Design review of a minibinder against a metal/formaldehyde-sensitive repressor

The target is a metal/formaldehyde-sensitive transcriptional repressor from Pseudomonadota, possibly a single domain of it. The site is almost entirely helical and mixes nonpolar side chains with arginines and glutamates.

Target sequence: MHTTKNKAKLLTRVRRIQGQAAALETQLDKDDDCTAVLQQITAIRGAVNGLMAAIIEDNLTAHIVKEPELKQREKDLAKVLHVI

The starting design is a helical minibinder of 70 residues: SELKEFFKRQKKKNLAKIIKLFEKLLKGDESEKELDKIIKDTVKLIRKVWENDFLIEPAENKELFEKFFN

Predicted starting complex, target first:
Amino acid sequence: MHTTKNKAKLLTRVRRIQGQAAALETQLDKDDDCTAVLQQITAIRGAVNGLMAAIIEDNLTAHIVKEPELKQREKDLAKVLHVI
Amino acid sequence: SELKEFFKRQKKKNLAKIIKLFEKLLKGDESEKELDKIIKDTVKLIRKVWENDFLIEPAENKELFEKFFN
């Protein structure tokens, strides 16, 4: 993370996921409808994937677009490939 | 089975596209606007790979629903 703006955006995503997990816990405690539980899990999955995508986008921008040295760009790309 | 092999082929195709986009990013010959577009396209393909990893076969979907509705 290279800027306060990017950090704040990522933390906002994390806090949203925390709220969604709390809602899921409440639904399970109340024996809520199975369809509603599955919908909540699907929403959490999407939010986690969105967070991962945002981090990868920030990483590619910071280390690929703004890195002039080819060998360092190769290293940075290899790290992204490793986590996909 | 055959459904698993289909998703493996789809994953391989998307990974190959991601690698080609990475080659463009590594080369760095593009404008900042074009590099930004390439990054966004790459992220979209990565998300498709992750979605294929979470796909449930039709038979598994039926079992999942029966488990929750019984």
């Amino acid at each position: 993370m290279h800027t306060t703006k990017n950090k704040a955006k990522l933390l906002t995503r994390v806090r949203r996921i925390q709220g969604q997990a709390a809602a899921l816990e409440t639904q399970l405690d109340k024996d809520d409808d199975c369809t509603a539980v599955l919908q909540q899990i699907t929403a959490i999955r999407g939010a986690v994937n969105g967070l991962m995508a945002a981090i990868i986008e920030d990483n590619l921008t910071a280390h690929i677009v703004k890195e002039p040295e080819l060998k360092q760009r190769e290293k940075d790309l290899a790290k992204v490939l490793h986590v996909i | 089975s055959e459904l698993k092999e289909f998703f493996k082929r789809q994953k391989k195709k998307n990974l190959a596209k991601i690698i080609k986009l990475f080659e463009k990013l590594l080369k760095g010959d593009e404008s900042e606007k074009e590099l930004d577009k390439i990054i966004k396209d790459t992220v979209k393909l990565i998300r498709k790979v992750w979605e294929n990893d979470f796909l449930i076969e039709p038979a598994e979907n039926k079992e999942l629903f029966e488990k929750f509705f019984n």

All structures and binding outcomes here are computational predictions, not measurements.

At the start, binder Phe22, Leu25 and Leu26 in helix 1 lie against the target between Ile64 and Leu81. In helix 2, binder Ile39, Val43, Trp50 and Phe54 follow the target from Leu60 back to Arg45, and Ile46 meets target Ile84. Each round is compared with the parent sequence, meaning the best design so far.

Round 1 changes binder leucine 64 to lysine, in helix 3, where the leucine has no lasting contact with the target. According to the structural model, binding is essentially unaffected. The lysine makes no contact either, which probably explains the tolerance, and the parent sequence stays.

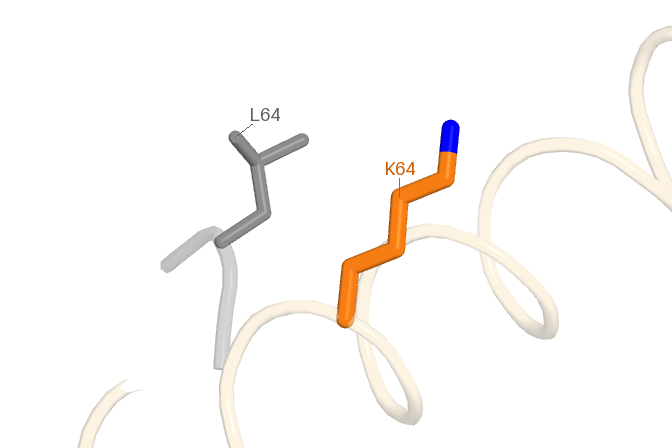
Leucine 64 to lysine, with the old binder laid onto the new pose, the old side chain gray and the new orange; target residues, blue in close-ups, are too distant to appear. Dashes in these pictures mark polar contacts in a single prediction; the text counts only contacts that most of the models share.

Round 2 changes leucine 26 to alanine in helix 1. The leucine rests against target Leu70, Arg73, Glu74 and Leu77, and its backbone hydrogen-bonds to Arg73. The variant's predicted affinity comes out ahead, and it becomes the parent sequence.

Ala26 keeps only the backbone bond. Binder Ile19 gains target Leu81, Leu25 shifts from target Ile64 to Val65, and binder Ile39 and Lys40 lose their contacts with target Glu57. The smaller side chain may let helix 1 settle more comfortably, so a residue with many contacts is not necessarily the best fit.

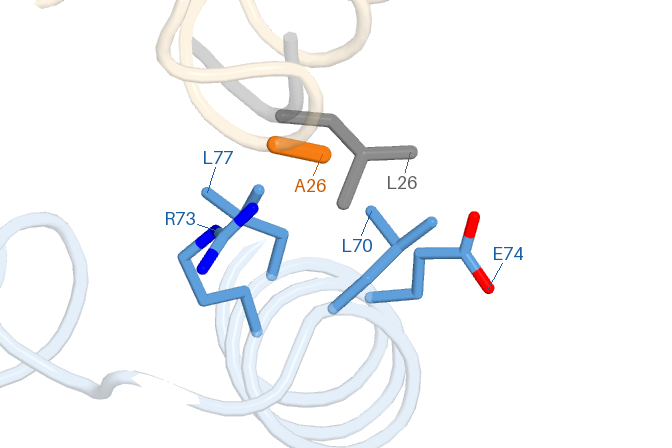
Leucine 26 to alanine, with target Leu70, Arg73, Glu74 and Leu77.

Round 3 changes leucine 35 to threonine in helix 2 and lysine 67 to isoleucine in helix 3. Neither old residue steadily touches the target. After these substitutions, the binder is predicted to bind tighter, and both carry forward. Thr35 meets target Val65, Ile67 has no steady partner, and binder Val43 loses target Ala53. The compact threonine may fit well beside the valine, but the effects of the two substitutions cannot be separated.

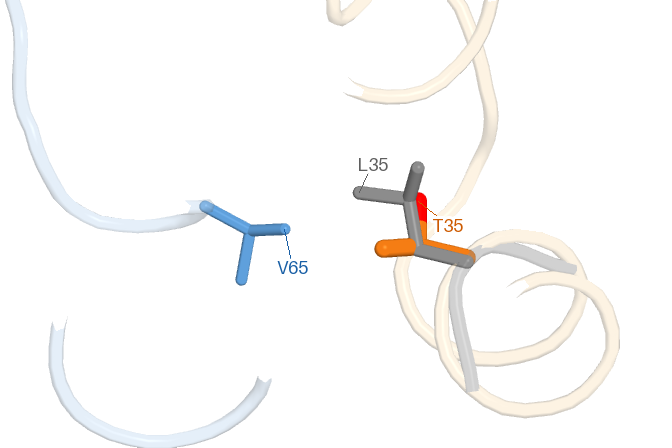
Leucine 35 to threonine, with target Val65.

Round 4 changes lysine 4 to alanine and isoleucine 19 to lysine in helix 1, aspartate 29 to glutamate in a loop, and valine 43 to isoleucine in helix 2. Ile19 touches target Leu81 and Val43 touches target Glu57, while the others have no regular partner. With all four made, the binder is expected to bind better, and all are kept.

Ile43 reaches target Ile56 as well as Glu57, while Ala4, Lys19 and Glu29 make no steady contact. Binder Phe22 gains target Ile84, and Glu51 forms a salt bridge with target Arg45. The extra carbon at position 43 plausibly improves nonpolar packing, though no variant tests it alone.

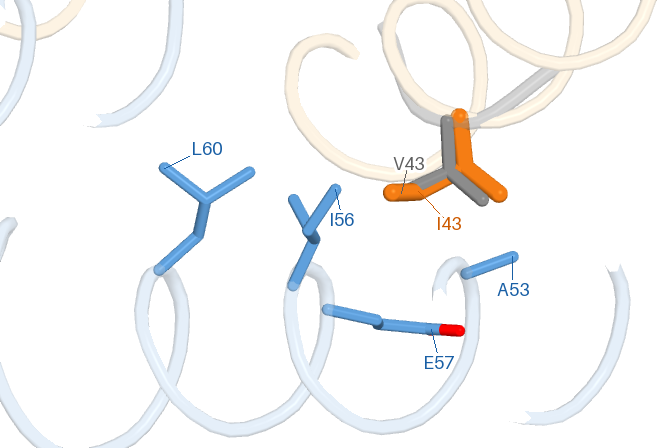
Valine 43 to isoleucine, with target Ala53, Ile56, Glu57 and Leu60.

Round 5 changes leucine 25 to isoleucine, where helix 1 meets target Val65 and Leu77. Computed affinity holds about steady, and the parent sequence stays. Ile25 keeps Leu77, but both it and binder Thr35 lose Val65. A similar hydrophobic side chain apparently serves about as well here.

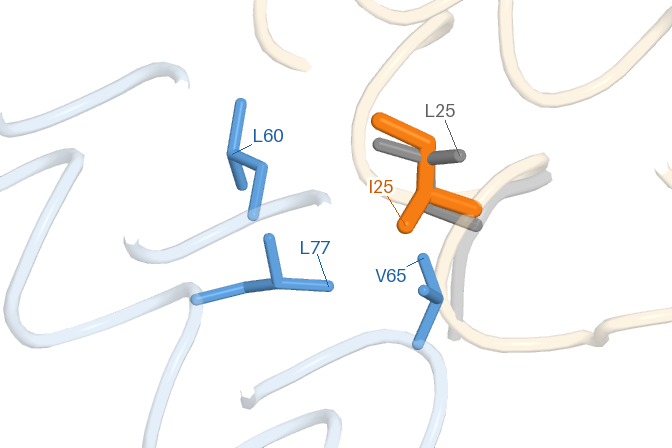
Leucine 25 to isoleucine, with target Leu60, Val65 and Leu77.

Round 6 changes leucine 15 to tyrosine and isoleucine 18 to lysine in helix 1, and lysine 40 to tyrosine and phenylalanine 54 to leucine in helix 2. Leu15 grazes target Ile84, and Ile18 grazes target Leu81 and Ile84. Lys40 again pairs with target Glu57 in the parent sequence, and Phe54 lies against target Arg45.

The model predicts a large loss in affinity, and the set is dropped. The binder cannot be placed reliably, so its new contacts are unknown. A charge near nonpolar target residues could be responsible, but so could any of the other substitutions.

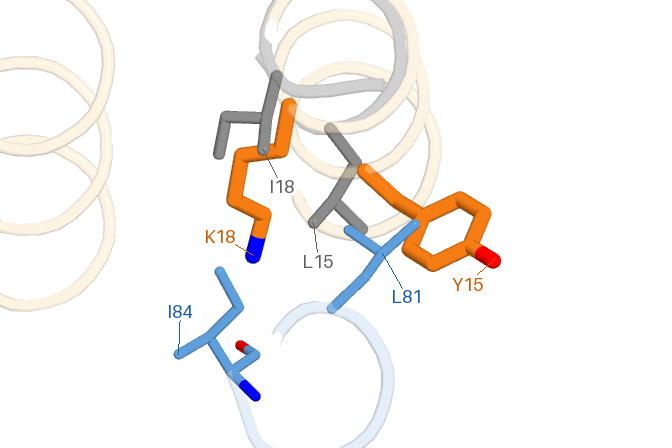
Isoleucine 18 to lysine and leucine 15 to tyrosine, with target Leu81 and Ile84.

Round 7 changes only isoleucine 18 to tyrosine, at that light contact with target Leu81 and Ile84. According to the model, binding decreases sharply, and Ile18 stays. No dependable bound structure emerges. The position may lack room for a large, polar-tipped ring, either against the target or within the binder's own fold.

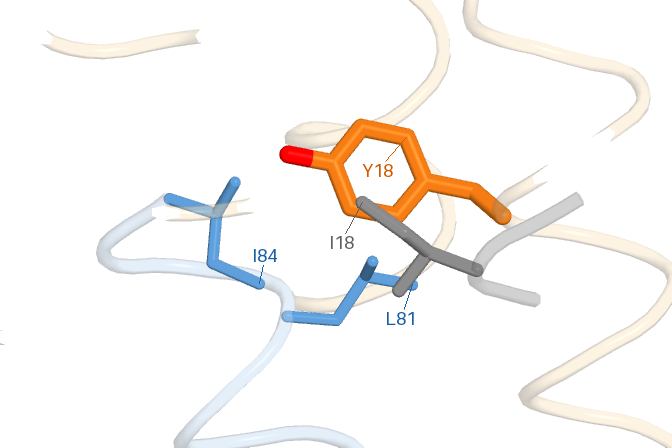
Isoleucine 18 to tyrosine, laid onto the earlier design's pose, with target Leu81 and Ile84.

Round 8 changes leucine 15 to glycine and isoleucine 46 to valine. Both old residues meet target Ile84, Leu15 only lightly. Predicted affinity comes out far behind the parent sequence, and neither is kept. There is no trustworthy complex to inspect. Both substitutions remove nonpolar bulk, and glycine tends to destabilize helices, so either could contribute.

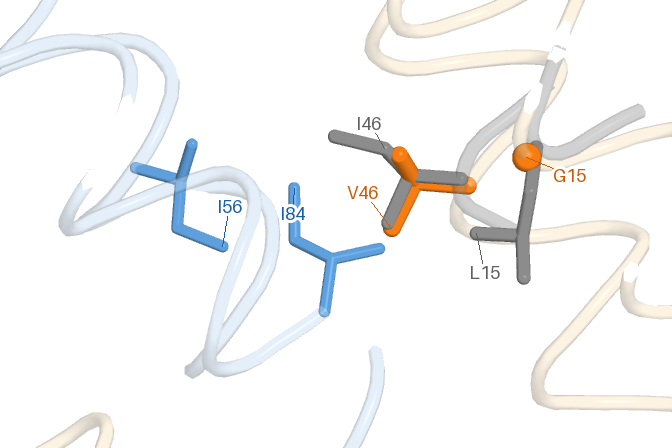
Isoleucine 46 to valine and leucine 15 to glycine, with target Ile56 and Ile84.

Round 9 changes lysine 37 to glutamate, at a helix 2 position without a steady target partner. The modelled binder likely binds tighter, and the substitution joins the parent sequence. Glu37 also stays off the target, while binder Lys19 gains target Leu81 and binder Arg47 loses target Ala53. These contacts do not clearly explain the gain, though an acidic residue might stabilize this lysine-rich helix.

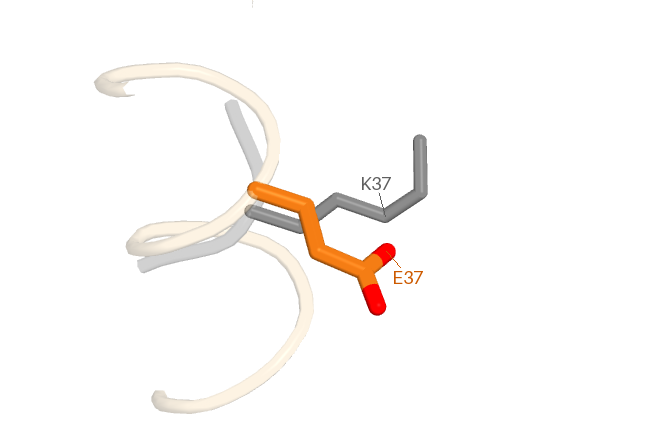
Lysine 37 to glutamate, with no target residue near enough to draw.

Round 10 changes leucine 25 to glutamine, at the contact with target Val65 and Leu77. With this substitution, the binder is expected to bind far worse, so Leu25 stays. The model finds no convincing placement. Since isoleucine is tolerated and the similarly sized but polar glutamine is not, the position appears to need hydrophobic character.

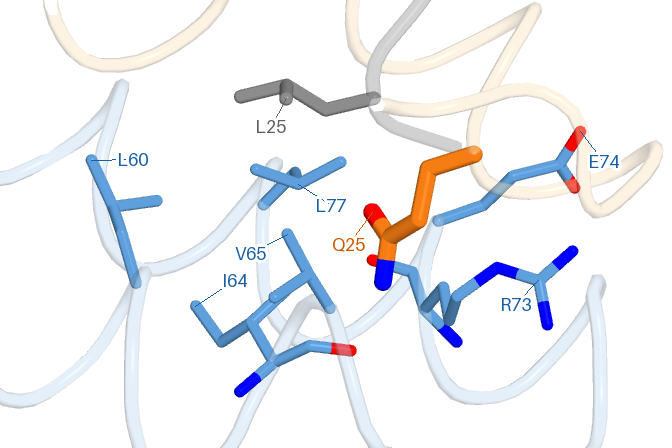
Leucine 25 to glutamine, laid onto the earlier design's pose, with target Leu60, Ile64, Val65, Arg73, Glu74 and Leu77.

Round 11 changes asparagine 52 to alanine in helix 2, where the asparagine has no persistent target contact. Predicted affinity goes up, and Ala52 is carried forward. It makes no contact itself, but the backbone of binder Trp50 now hydrogen-bonds to target Arg45, and binder Ile67 reaches target Leu38. Alanine favors helices more than asparagine does and may help position this part of the binder.

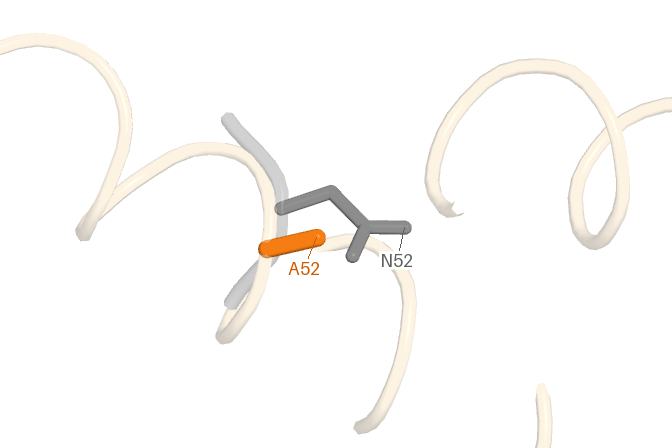
Asparagine 52 to alanine, with no target residue in drawing range.

Round 12 changes glutamate 23 to alanine in helix 1, where the glutamate does not engage the target. The computed affinity is about level with the parent sequence, which stays. Ala23 has no partner either. The backbone bonding to target Arg73 moves from binder Ala26 and Lys27 to Leu25, apparently an even trade.

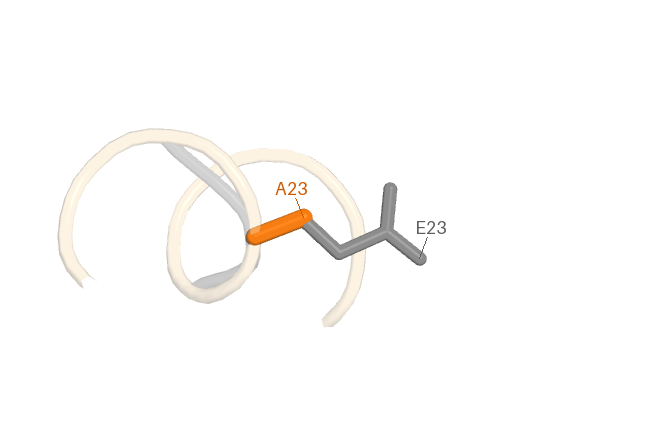
Glutamate 23 to alanine, with no target residue close enough to show.

Round 13 changes glutamate 63 to phenylalanine in helix 3, replacing a residue with no stable target contact. According to the model, binding is about unchanged, and Glu63 stays. The new ring touches target Leu38, but this contact may be too peripheral to matter.

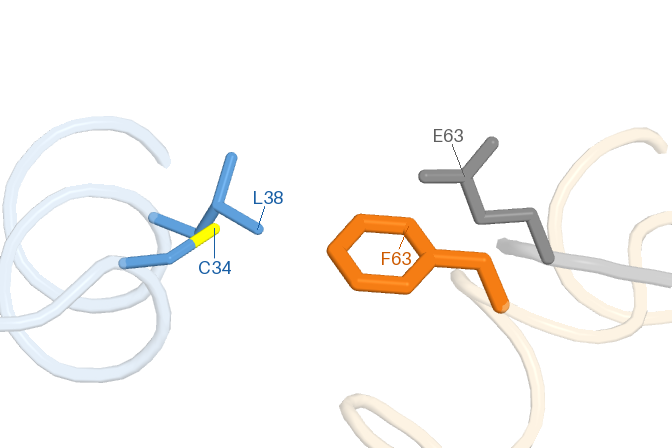
Glutamate 63 to phenylalanine, with target Cys34 and Leu38.

Round 14 combines glutamate 63 to phenylalanine with phenylalanine 6 to tyrosine in helix 1. Neither old residue holds a target contact. Predicted affinity comes out roughly even, and the pair is set aside. Tyr6 stays off the target, while Phe63 touches target Cys34 as well as Leu38, again suggesting that extra packing here adds little.

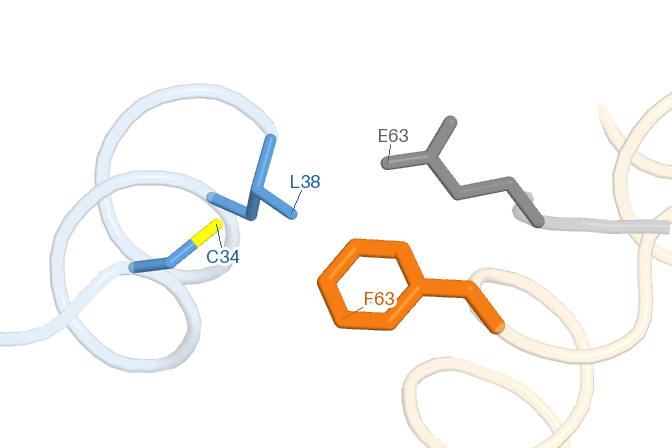
Glutamate 63 to phenylalanine, beside target Cys34 and Leu38.

Round 15 changes phenylalanine 54 to isoleucine, where helix 2 lies against target Arg45. The binder is predicted to bind more loosely, and Phe54 stays. Ile54 still touches Arg45, but the arginine loses its hydrogen bond to binder Trp50 and its salt bridge to binder Glu51. A flat aromatic ring may hold the arginine in place for those partners in a way a branched side chain cannot.

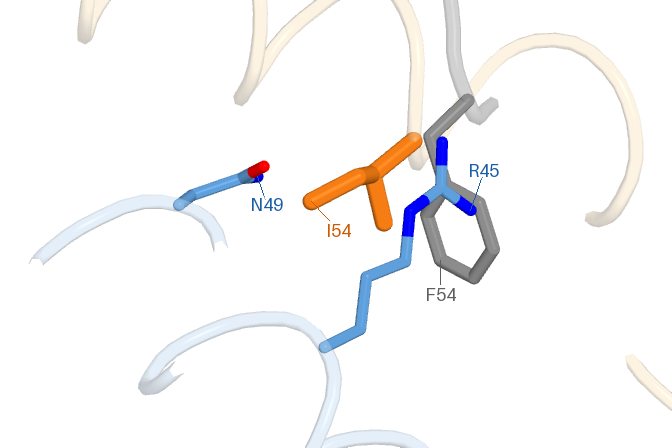
Phenylalanine 54 to isoleucine, with target Arg45 and Asn49.

Round 16 pairs glutamate 23 to alanine in helix 1 with lysine 48 to alanine in helix 2. Neither old residue has a lasting target partner. The model shows near parity in affinity, and the parent sequence stays. Neither alanine engages the target, consistent with both positions lying outside the interface.

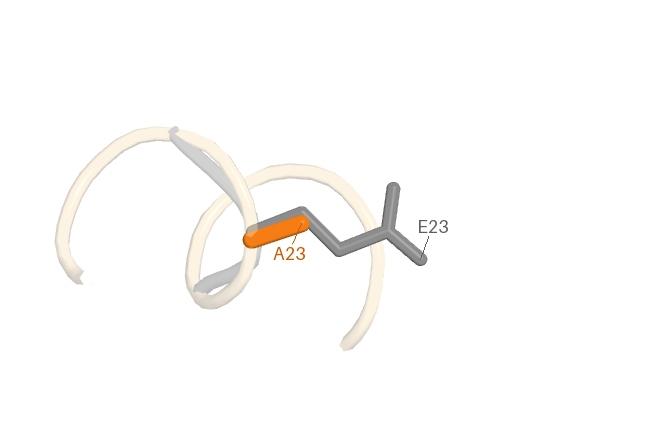
Glutamate 23 to alanine, with no target residue near enough to appear.

The best design is the one from round 11, which is predicted to bind far better than the start and has a confidently modelled interface. Its substituted residues are Ala4, Lys19, Ala26, Glu29, Thr35, Glu37, Ile43, Ala52 and Ile67.

Final sequence: SELAEFFKRQKKKNLAKIKKLFEKLAKGEESEKETDEIIKDTIKLIRKVWEADFLIEPAENKELFEIFFN

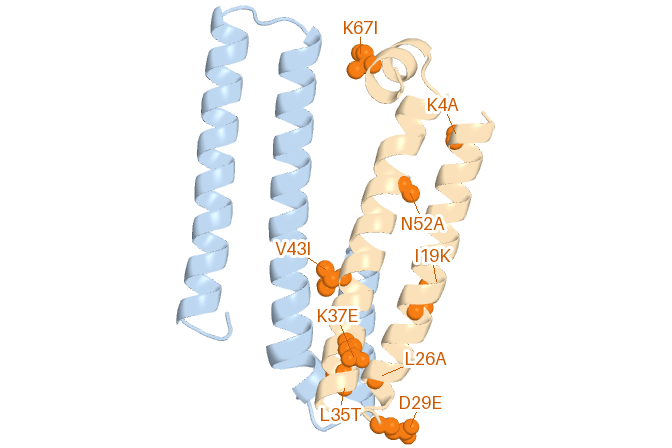
The whole final complex, with the target pale blue, the binder pale orange and the side chains that differ from the start as orange spheres.

Against this target, the predictions favor a largely hydrophobic face on helices 1 and 2, with polar bonds to target Arg45 and Arg73. In helix 1, binder Phe22 covers target Leu77, Val80 and Leu81, with Lys19 also reaching Leu81. Binder position 25 needs a nonpolar residue such as leucine or isoleucine against target Leu77. At position 26 alanine is preferred to leucine, and its backbone joins that of binder Lys27 in bonding to target Arg73.

In helix 2, the favored arrangement puts binder Thr35 and Ile39 by target Val65, Ile43 against target Ile56 and Glu57, and Ile46 against target Ile84. Binder Trp50 spreads over target Asn49, Met52, Ala53 and Ile56. Target Arg45 is best served by that tryptophan's backbone, the acidic Glu51 and an aromatic ring at binder position 54. Binder Glu37 and Ala52 are favored without touching the target, and Ile67 in helix 3 adds a contact with target Leu38.

The predictions argue against a polar residue at binder position 25, tyrosine at 18 and isoleucine at 54. Binder Leu15 and Ile46 are safest left alone, although they are changed only in combination with other substitutions. An aromatic residue at position 63 adds contact but no predicted affinity.